The target was elongation factor 1-beta from the TACK group.

Target sequence: MGKIGMVFRAILDGERKAIDIVKELKEKLGGLEVEVADYREEPIGFGVSQLMIFLVGPDNEDVSDRVEQILGETKGISSFELDRISRI

Starting nanobody, numbered sequentially along the chain: QVQLVESGGGVVQPGRSLRLSCAASGFTIEFYDMGWYRQAPGKQRELVASIRKQNGKTNYADSVKGRFTISRDNSKNTMYLQMNSLKPEDTAVYYCAKITRRSNTGTDYYWGQGTQVTVSS

Predicted structure:
């Protein structure tokens, strides 16, 4: 079936390294057939970073819900937004 | 910025039809759960119909099943509610909503301004 690309913008609280957060996400999302295709960390001041996370996964609404749930449960992420979503 | 604008309400006789529209901006409706809710005077706001993100599967309150049809036009970023065989009991303010389920703890709603539907002789 078709795939979707999702770009999330996460605000990190500075308690964990971005690479460790991404490693955890790769593990958790792998069971959903969702790949972390890329990520970019950018400091935004005061010990706080922005993490852009590029995901590719199935065009399935339950998977999309699970991705957001996993992001919301991940320690080190203080908030997140879905920045872009499209079929690929 | 997210914006939802309902239109199409009015005063009609029982048995007639109305079509409500919900024009959305600031997000792509195809990728969000969306719904129509209504609130009659003195009552709580209740779900009328919903349409599931991505696959578009629909759900209806028992009181409107077979009479109302929810749909969306993704190219116009607009959701609709076709209301047939209207009854006085359908009188209410109708709201469209963007629905986000974020965790085990709750559901977030973004509401439109509402459009009045009045069914009376």
């Amino acid at each position: 079936m078709g795939k979707i690309g999702m770009v999330f913008r996460a605000i990190l609280d500075g308690e964990r390294k971005a690479i460790d957060i991404v490693k955890e996400l790769k593990e958790k999302l792998g069971g959903l057939e969702v790949e972390v295709a890329d990520y970019r960390e950018e400091p935004i001041g005061f010990g706080v970073s922005q993490l852009m996370i590029f995901l590719v996964g199935p065009d399935n609404e339950d998977v999309s819900d699970r991705v957001e749930q996993i992001l919301g449960e991940t320690k080190g992420i203080s908030s997140f937004e879905l920045d872009r979503i499209s079929r690929i | 910025q997210v914006q939802l604008v309902e239109s199409g309400g009015g005063v009609v006789q029982p048995g007639r039809s109305l079509r409500l529209s919900c024009a959305a901006s600031g997000f792509t409706i195809e990728f969000y759960d969306m719904g129509w809710y209504r609130q009659a005077p003195g009552k709580q706001r209740e779900l009328v119909a919903s349409i599931r993100k991505q696959n578009g599967k629909t759900n209806y309150a028992d009181s409107v099943k077979g009479r109302f049809t929810i749909s969306r036009d993704n190219s116009k970023n607009t959701m609709y509610l076709q209301m047939n065989s209207l009854k006085p009991e359908d009188t209410a303010v109708y709201y469209c909503a963007k629905i986000t389920r974020r965790s085990n703890t709750g559901t977030d709603y973004y509401w439109g301004q509402g459009t009045q539907v009045t069914v009376s002789s």

All structures and binding effects described here were computed, and experiments would be needed to confirm them.

In the first round, Glu30Ala/Lys53Leu greatly underperformed the starting nanobody in silico. The binder's Glu30, in CDR1, had formed a salt bridge with target Arg87, while Lys53, in CDR2, had paired with target Asp65 and rested against Glu61. The variant could not be placed reliably on the target. Losing complementary charges was a likely cause, although the share of each substitution was unknown.

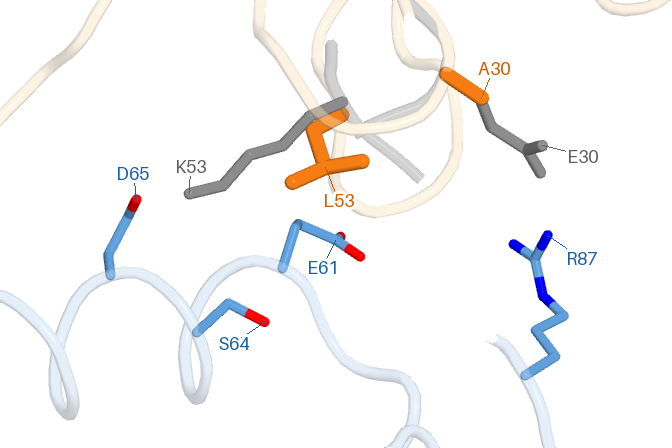
Glu30Ala/Lys53Leu overlaid on the earlier pose, with old side chains gray, new ones orange, and target Glu61, Ser64, Asp65 and Arg87 blue. Here and below, any dashes link polar atoms that lie close in one sampled model; the discussion ignores those that don't recur across predictions.

Asn55Ser, in CDR2, outperformed the start in silico and became the current lead. Serine kept the hydrogen bond to target Glu61 but gave up asparagine's packing against it. Elsewhere, binder Lys53 gained a salt bridge to target Glu68, and binder Arg101 settled against target Glu68 and Phe80. The smaller side chain may have let the loops seat more closely.

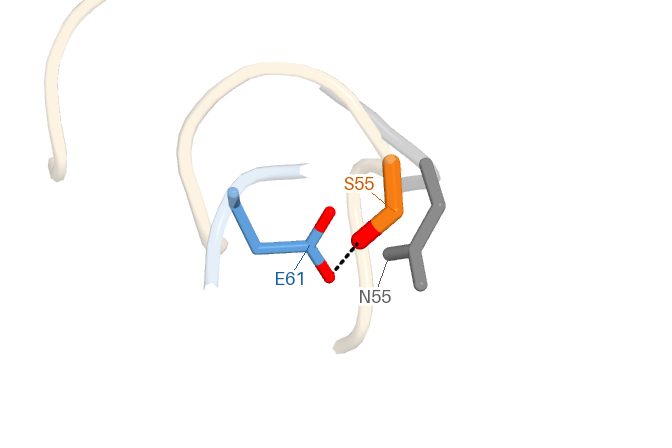
Asn55Ser beside target Glu61.

Ser55Asp/Asn104Thr fell far below the current lead in the predictions. Ser55 had hydrogen-bonded to target Glu61, and Asn104, in CDR3, had lain against target Gly72. No dependable complex emerged for the variant. Aspartate would plausibly repel Glu61, but its effect could not be separated from that of the threonine.

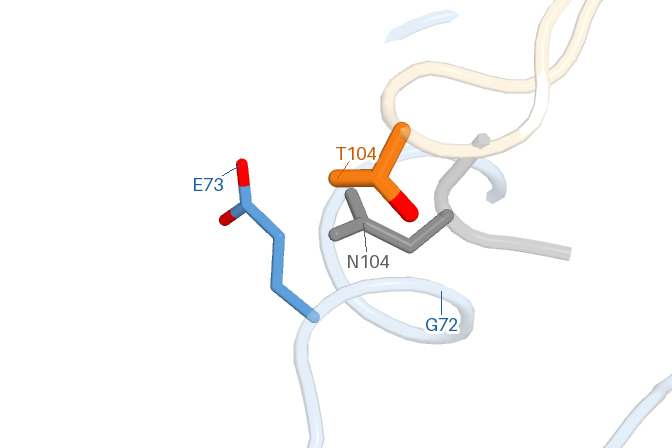
Asn104Thr overlaid on the earlier pose, near target Gly72 and Glu73.

The next substitution, Gln54Phe in CDR2, underperformed in silico. Glutamine had hydrogen-bonded to target Asp59 and Ser64 and leaned on Glu61. The ring instead touched target Ile4, Asn60, Glu61, Ser64 and Ile85. Binder Lys53 picked up a hydrogen bond to Ser64, while binder Arg101 lost its packing. Broader contact apparently did not repay what was lost.

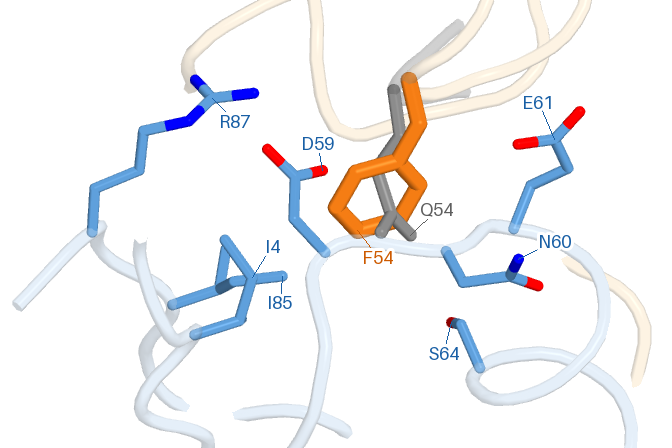
Gln54Phe among target Ile4, Asp59, Asn60, Glu61, Ser64 and Ile85.

With Tyr32Leu, in CDR1, the design underperformed by a wide computed margin. Tyrosine had rested on target Leu82, which leucine only grazed. The packing of binder Arg101 and Asn104 also disappeared, suggesting that the aromatic ring helped hold CDR3 in position.

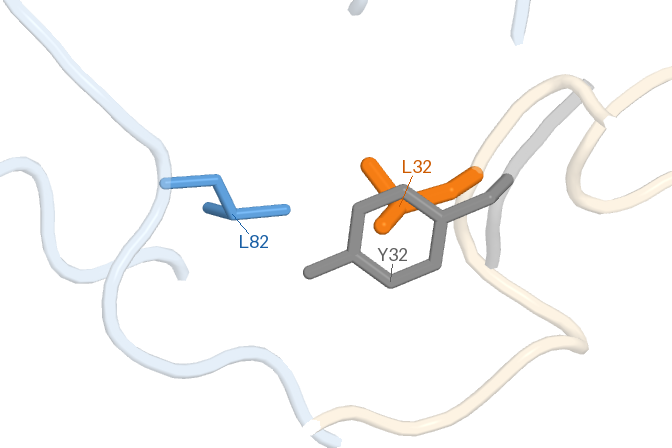
Tyr32Leu next to target Leu82.

Phe31Trp/Thr107Leu outperformed the current lead in silico, and both substitutions were carried forward. In CDR1, phenylalanine had covered target Ile85, Ser86 and Arg87; tryptophan kept Ile85 and Arg87 and reached Ile4. Binder Asn104 also gained contact with target Glu73. Position 107, in CDR3, made no persistent target contact before or after. The larger ring seemed well suited to the isoleucine patch, but neither substitution was tested alone.

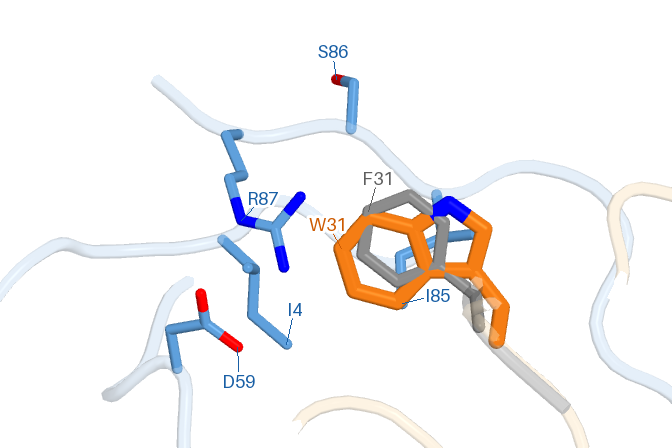
Phe31Trp with target Ile4, Ile85, Ser86 and Arg87.

A large predicted drop followed Glu30Asp/Ser55Phe. The current lead had linked Glu30 to target Arg87 and Ser55 to target Glu61, whereas the variant had no trustworthy binding geometry. Aspartate kept the charge but shortened the reach, and phenylalanine replaced a small hydrogen-bonding group with bulk. Either could have been responsible.

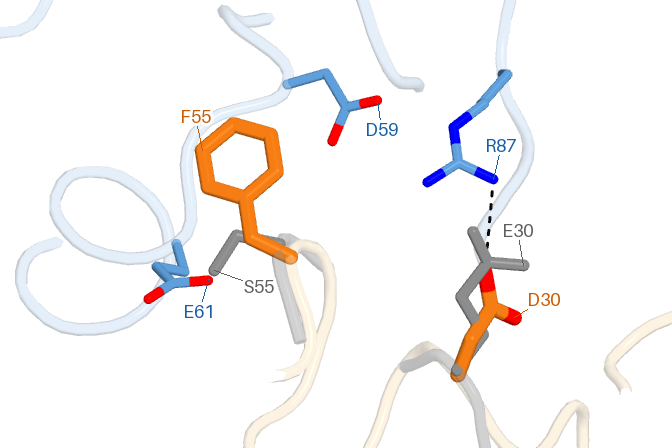
Glu30Asp/Ser55Phe with target Asp59, Glu61 and Arg87.

Ile29Leu, in CDR1, roughly matched the current lead in silico and was not kept. Neither side chain engaged the target steadily, so the result was consistent with a conservative exchange outside the contact surface.

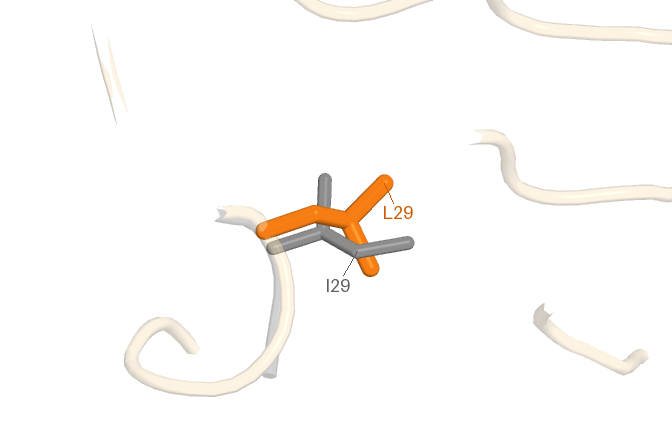
Ile29Leu, with no target residue close enough to draw.

In the following round, Gln54Ile heavily underperformed in silico. Isoleucine lay against target Asp59 and Glu61 but could not reproduce glutamine's hydrogen bonds to Asp59 and Ser64. Binder Lys53 gained a hydrogen bond to Ser64, while binder Arg52 lost its salt bridge to target Asp62. Together with the phenylalanine result, this suggested that the site favored a polar amide over a hydrophobic group.

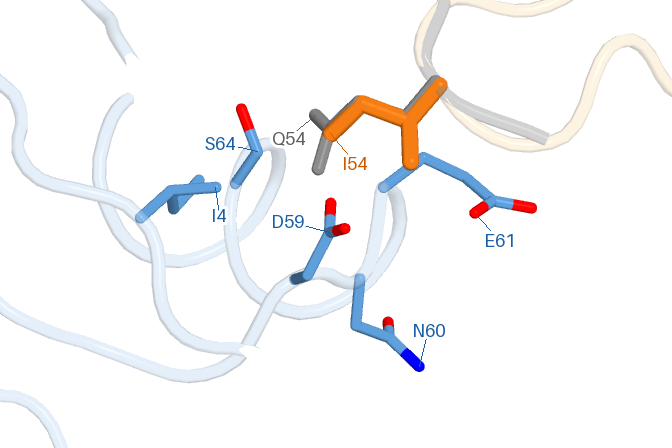
Gln54Ile near target Ile4, Asp59, Asn60, Glu61 and Ser64.

Arg101Phe, in CDR3, was predicted to underperform severely. Arginine had stretched along target Glu68 and Phe80, and without it the modelling found no convincing bound arrangement. A ring might seem a good partner for Phe80, but it lacked the flexibility and positive charge that probably suited the neighboring acidic surface.

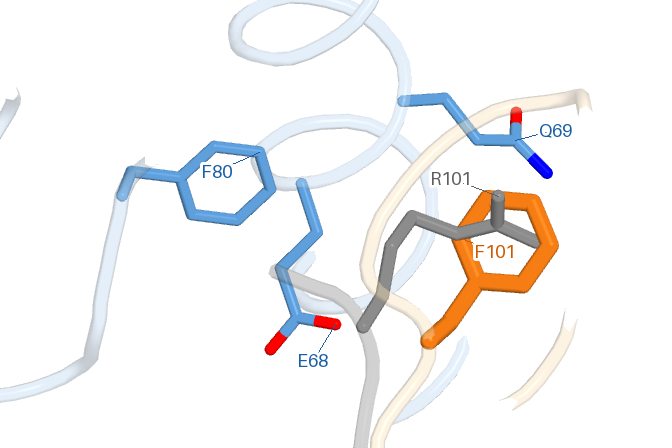
Arg101Phe overlaid on the earlier pose, with target Glu68, Gln69 and Phe80.

The pair Lys53Phe/Arg101Lys trailed far behind the current lead in silico. Lys53 had touched target Glu61 and bridged to Asp65 and Glu68, while Arg101 had contacted target Glu68 and Phe80. The variant's placement was too uncertain to assign new contacts. Removing the charge at position 53 could have been enough, so this round did not establish whether lysine could stand in for Arg101.

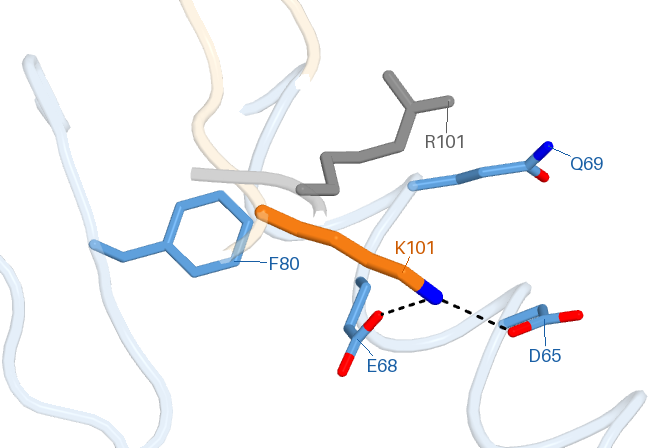
Arg101Lys with target Asp65, Glu68, Gln69 and Phe80.

Ser103Asp, in CDR3, underperformed sharply in the calculations. Serine had only brushed target Gly72, Ser78 and Phe80, yet the aspartate variant yielded no reliable complex. A lightly contacting residue can still sit where space is limited, and a carboxylate may have been costly to bury there.

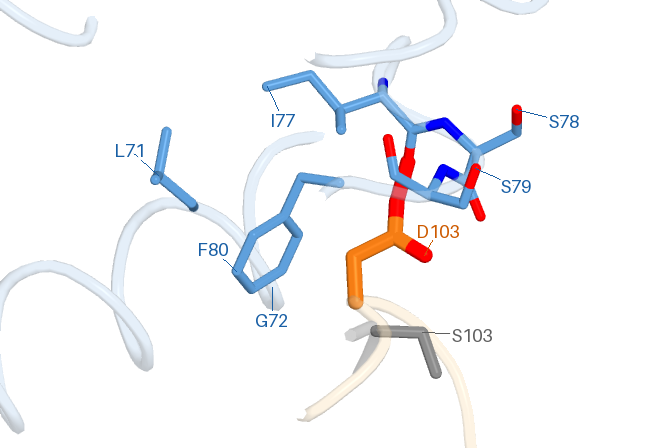
Ser103Asp near target Leu71, Gly72, Ile77, Ser78, Ser79 and Phe80.

Thr100Val, also in CDR3, outperformed the current lead in silico and replaced it. Neither residue made lasting contact with the target, so the contacts did not explain the gain. Exchanging a hydroxyl for a methyl group preserved the branched shape and might have improved packing within the binder.

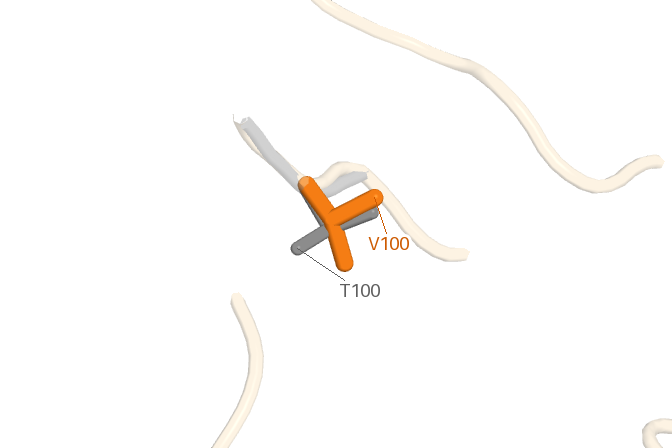
Thr100Val, with no target residue near enough to show.

Arg101Tyr/Asn104Leu produced a steep computed decline. Arg101 had lain against target Glu68 and Phe80, and Asn104 against target Gly72 and Glu73; the variant had no well-defined position on the target. Both substitutions reduced polarity beside acidic residues, a possible mismatch that could not be pinned on either one.

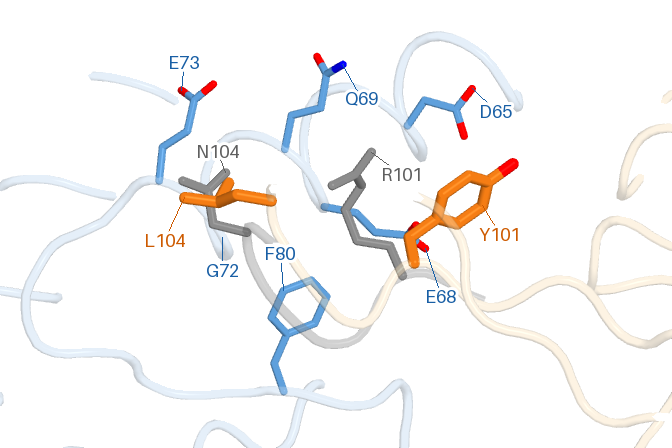
Arg101Tyr/Asn104Leu overlaid on the earlier pose, with target Glu68, Gly72, Glu73 and Phe80.

Tested alone, Arg101Leu greatly underperformed in silico. Arginine's contacts with target Glu68 and Phe80 gave way to an unresolved binding mode. Since both an aliphatic and an aromatic replacement had fared poorly on their own, hydrophobic contact seemed insufficient at this position.

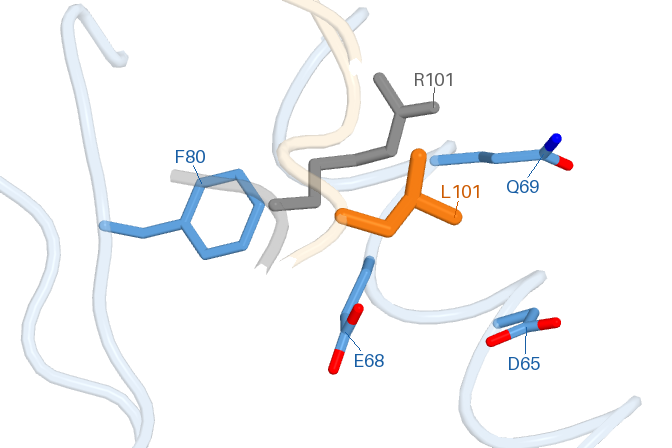
Arg101Leu overlaid on the earlier pose, beside target Asp65, Glu68, Gln69 and Phe80.

In CDR2, Arg52His left the design far short of the current lead in silico. Arginine had formed salt bridges with target Asp62 and Asp65 while resting on Glu61. Histidine still touched Glu61 and hydrogen-bonded to Asp65, but the salt bridges were gone, as was binder Lys53's packing against Glu61. A shorter, mostly neutral side chain was probably a poor match for this cluster of acids.

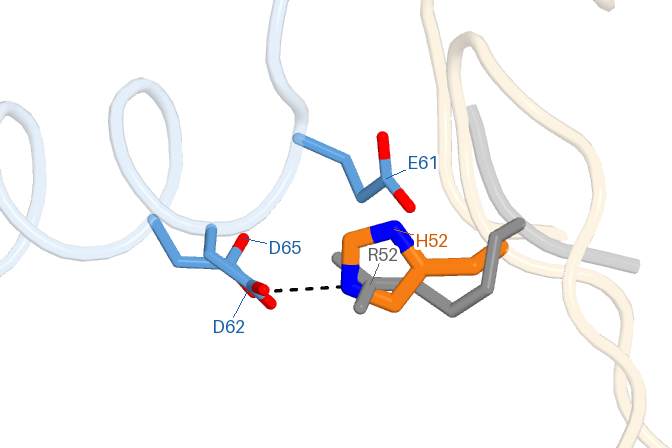
Arg52His facing target Glu61, Asp62 and Asp65.

Ser103Ile underperformed by a large margin in the modelling. Where serine had made glancing contact, isoleucine pressed against target Gln69, Gly72 and Phe80. However, binder Arg102 lost its main-chain hydrogen bond with the backbone of Phe80, and binder Arg101 traded its packing for a salt bridge to target Asp65. The added bulk appeared to displace CDR3, which would also fit the aspartate result.

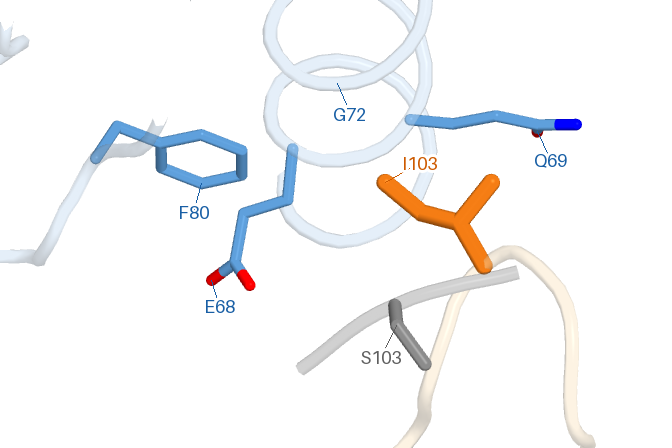
Ser103Ile with the old binder overlaid on the new pose, near target Glu68, Gln69, Gly72 and Phe80.

For Tyr32Pro, the computed result was far below the current lead. Tyrosine by then only skimmed target Leu82, and proline made no steady contact. The binder shifted: its Trp31 left target Ile4 and Arg87 for Met6, Ser64 and a hydrogen bond to Glu68. Binder Asp33 moved away from the like-charged target Asp65, but any relief did not compensate. As with leucine, the tyrosine's structural support may have been the real loss.

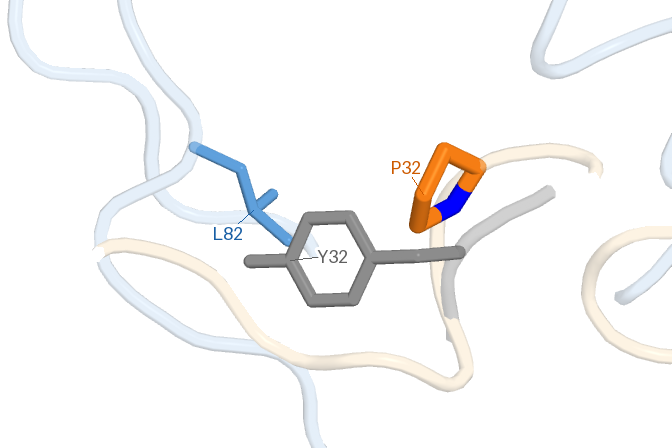
Tyr32Pro beside target Leu82.

Arg52Pro drastically underperformed in silico. It removed the side chain that had bridged to target Asp62 and Asp65 and touched Glu61, and no credible complex was obtained. Loss of charge was a likely cause, as with histidine, and proline may also have distorted CDR2.

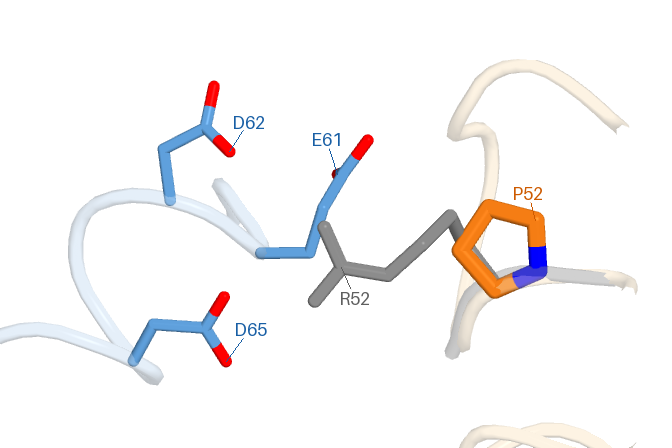
Arg52Pro overlaid on the earlier pose, with target Glu61, Asp62 and Asp65.

The best design overall carried Phe31Trp/Asn55Ser/Thr100Val/Thr107Leu. It far outperformed the start in silico, and its interface was predicted with confidence.

Final sequence: QVQLVESGGGVVQPGRSLRLSCAASGFTIEWYDMGWYRQAPGKQRELVASIRKQSGKTNYADSVKGRFTISRDNSKNTMYLQMNSLKPEDTAVYYCAKIVRRSNTGLDYYWGQGTQVTVSS

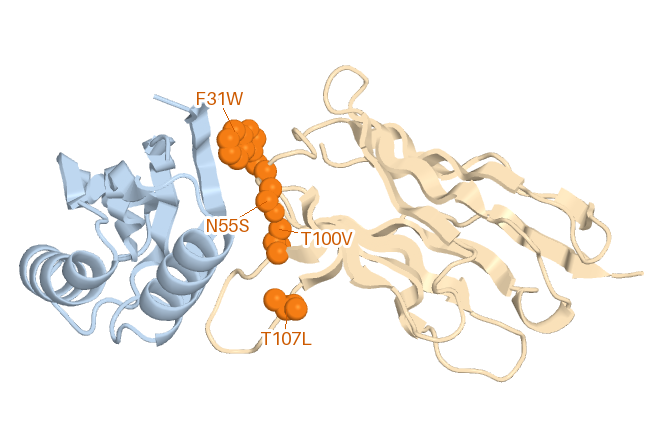
The whole final complex, with the target pale blue, the binder pale orange and side chains that differ from the start as orange spheres.

The predictions favored a binder that met the target's acidic helix with long, positively charged side chains: Arg52 against target Asp62 and Asp65, Lys53 against Asp65 and Glu68, and Arg101 along Glu68 and Phe80. The evidence was firmest for the arginines, which were each replaced alone. Beside them, the models preferred hydrogen bonding from binder Gln54 to target Asp59 and Ser64, and from a small Ser55 to target Glu61.

On the target's strands, the favored binder paired Glu30 with target Arg87 and laid Trp31 over target Ile4 and Ile85, although neither position was tested in isolation. Binder Tyr32 appeared to support the arrangement. In CDR3, Arg102 bonded to the backbone of target Phe80 and formed a salt bridge with Glu81, Ser103 stayed small, and Asn104 rested on target Gly72 and Glu73. Valine was preferred to threonine at binder position 100 despite making no steady contact.

The predictions disfavored neutral replacements for the binder's Arg52 and Arg101, hydrophobic residues at 54, bulk or negative charge at 103, and loss of the tyrosine at 32. Extra local contact did not help when it came at the expense of existing hydrogen bonds and the contacts of nearby residues.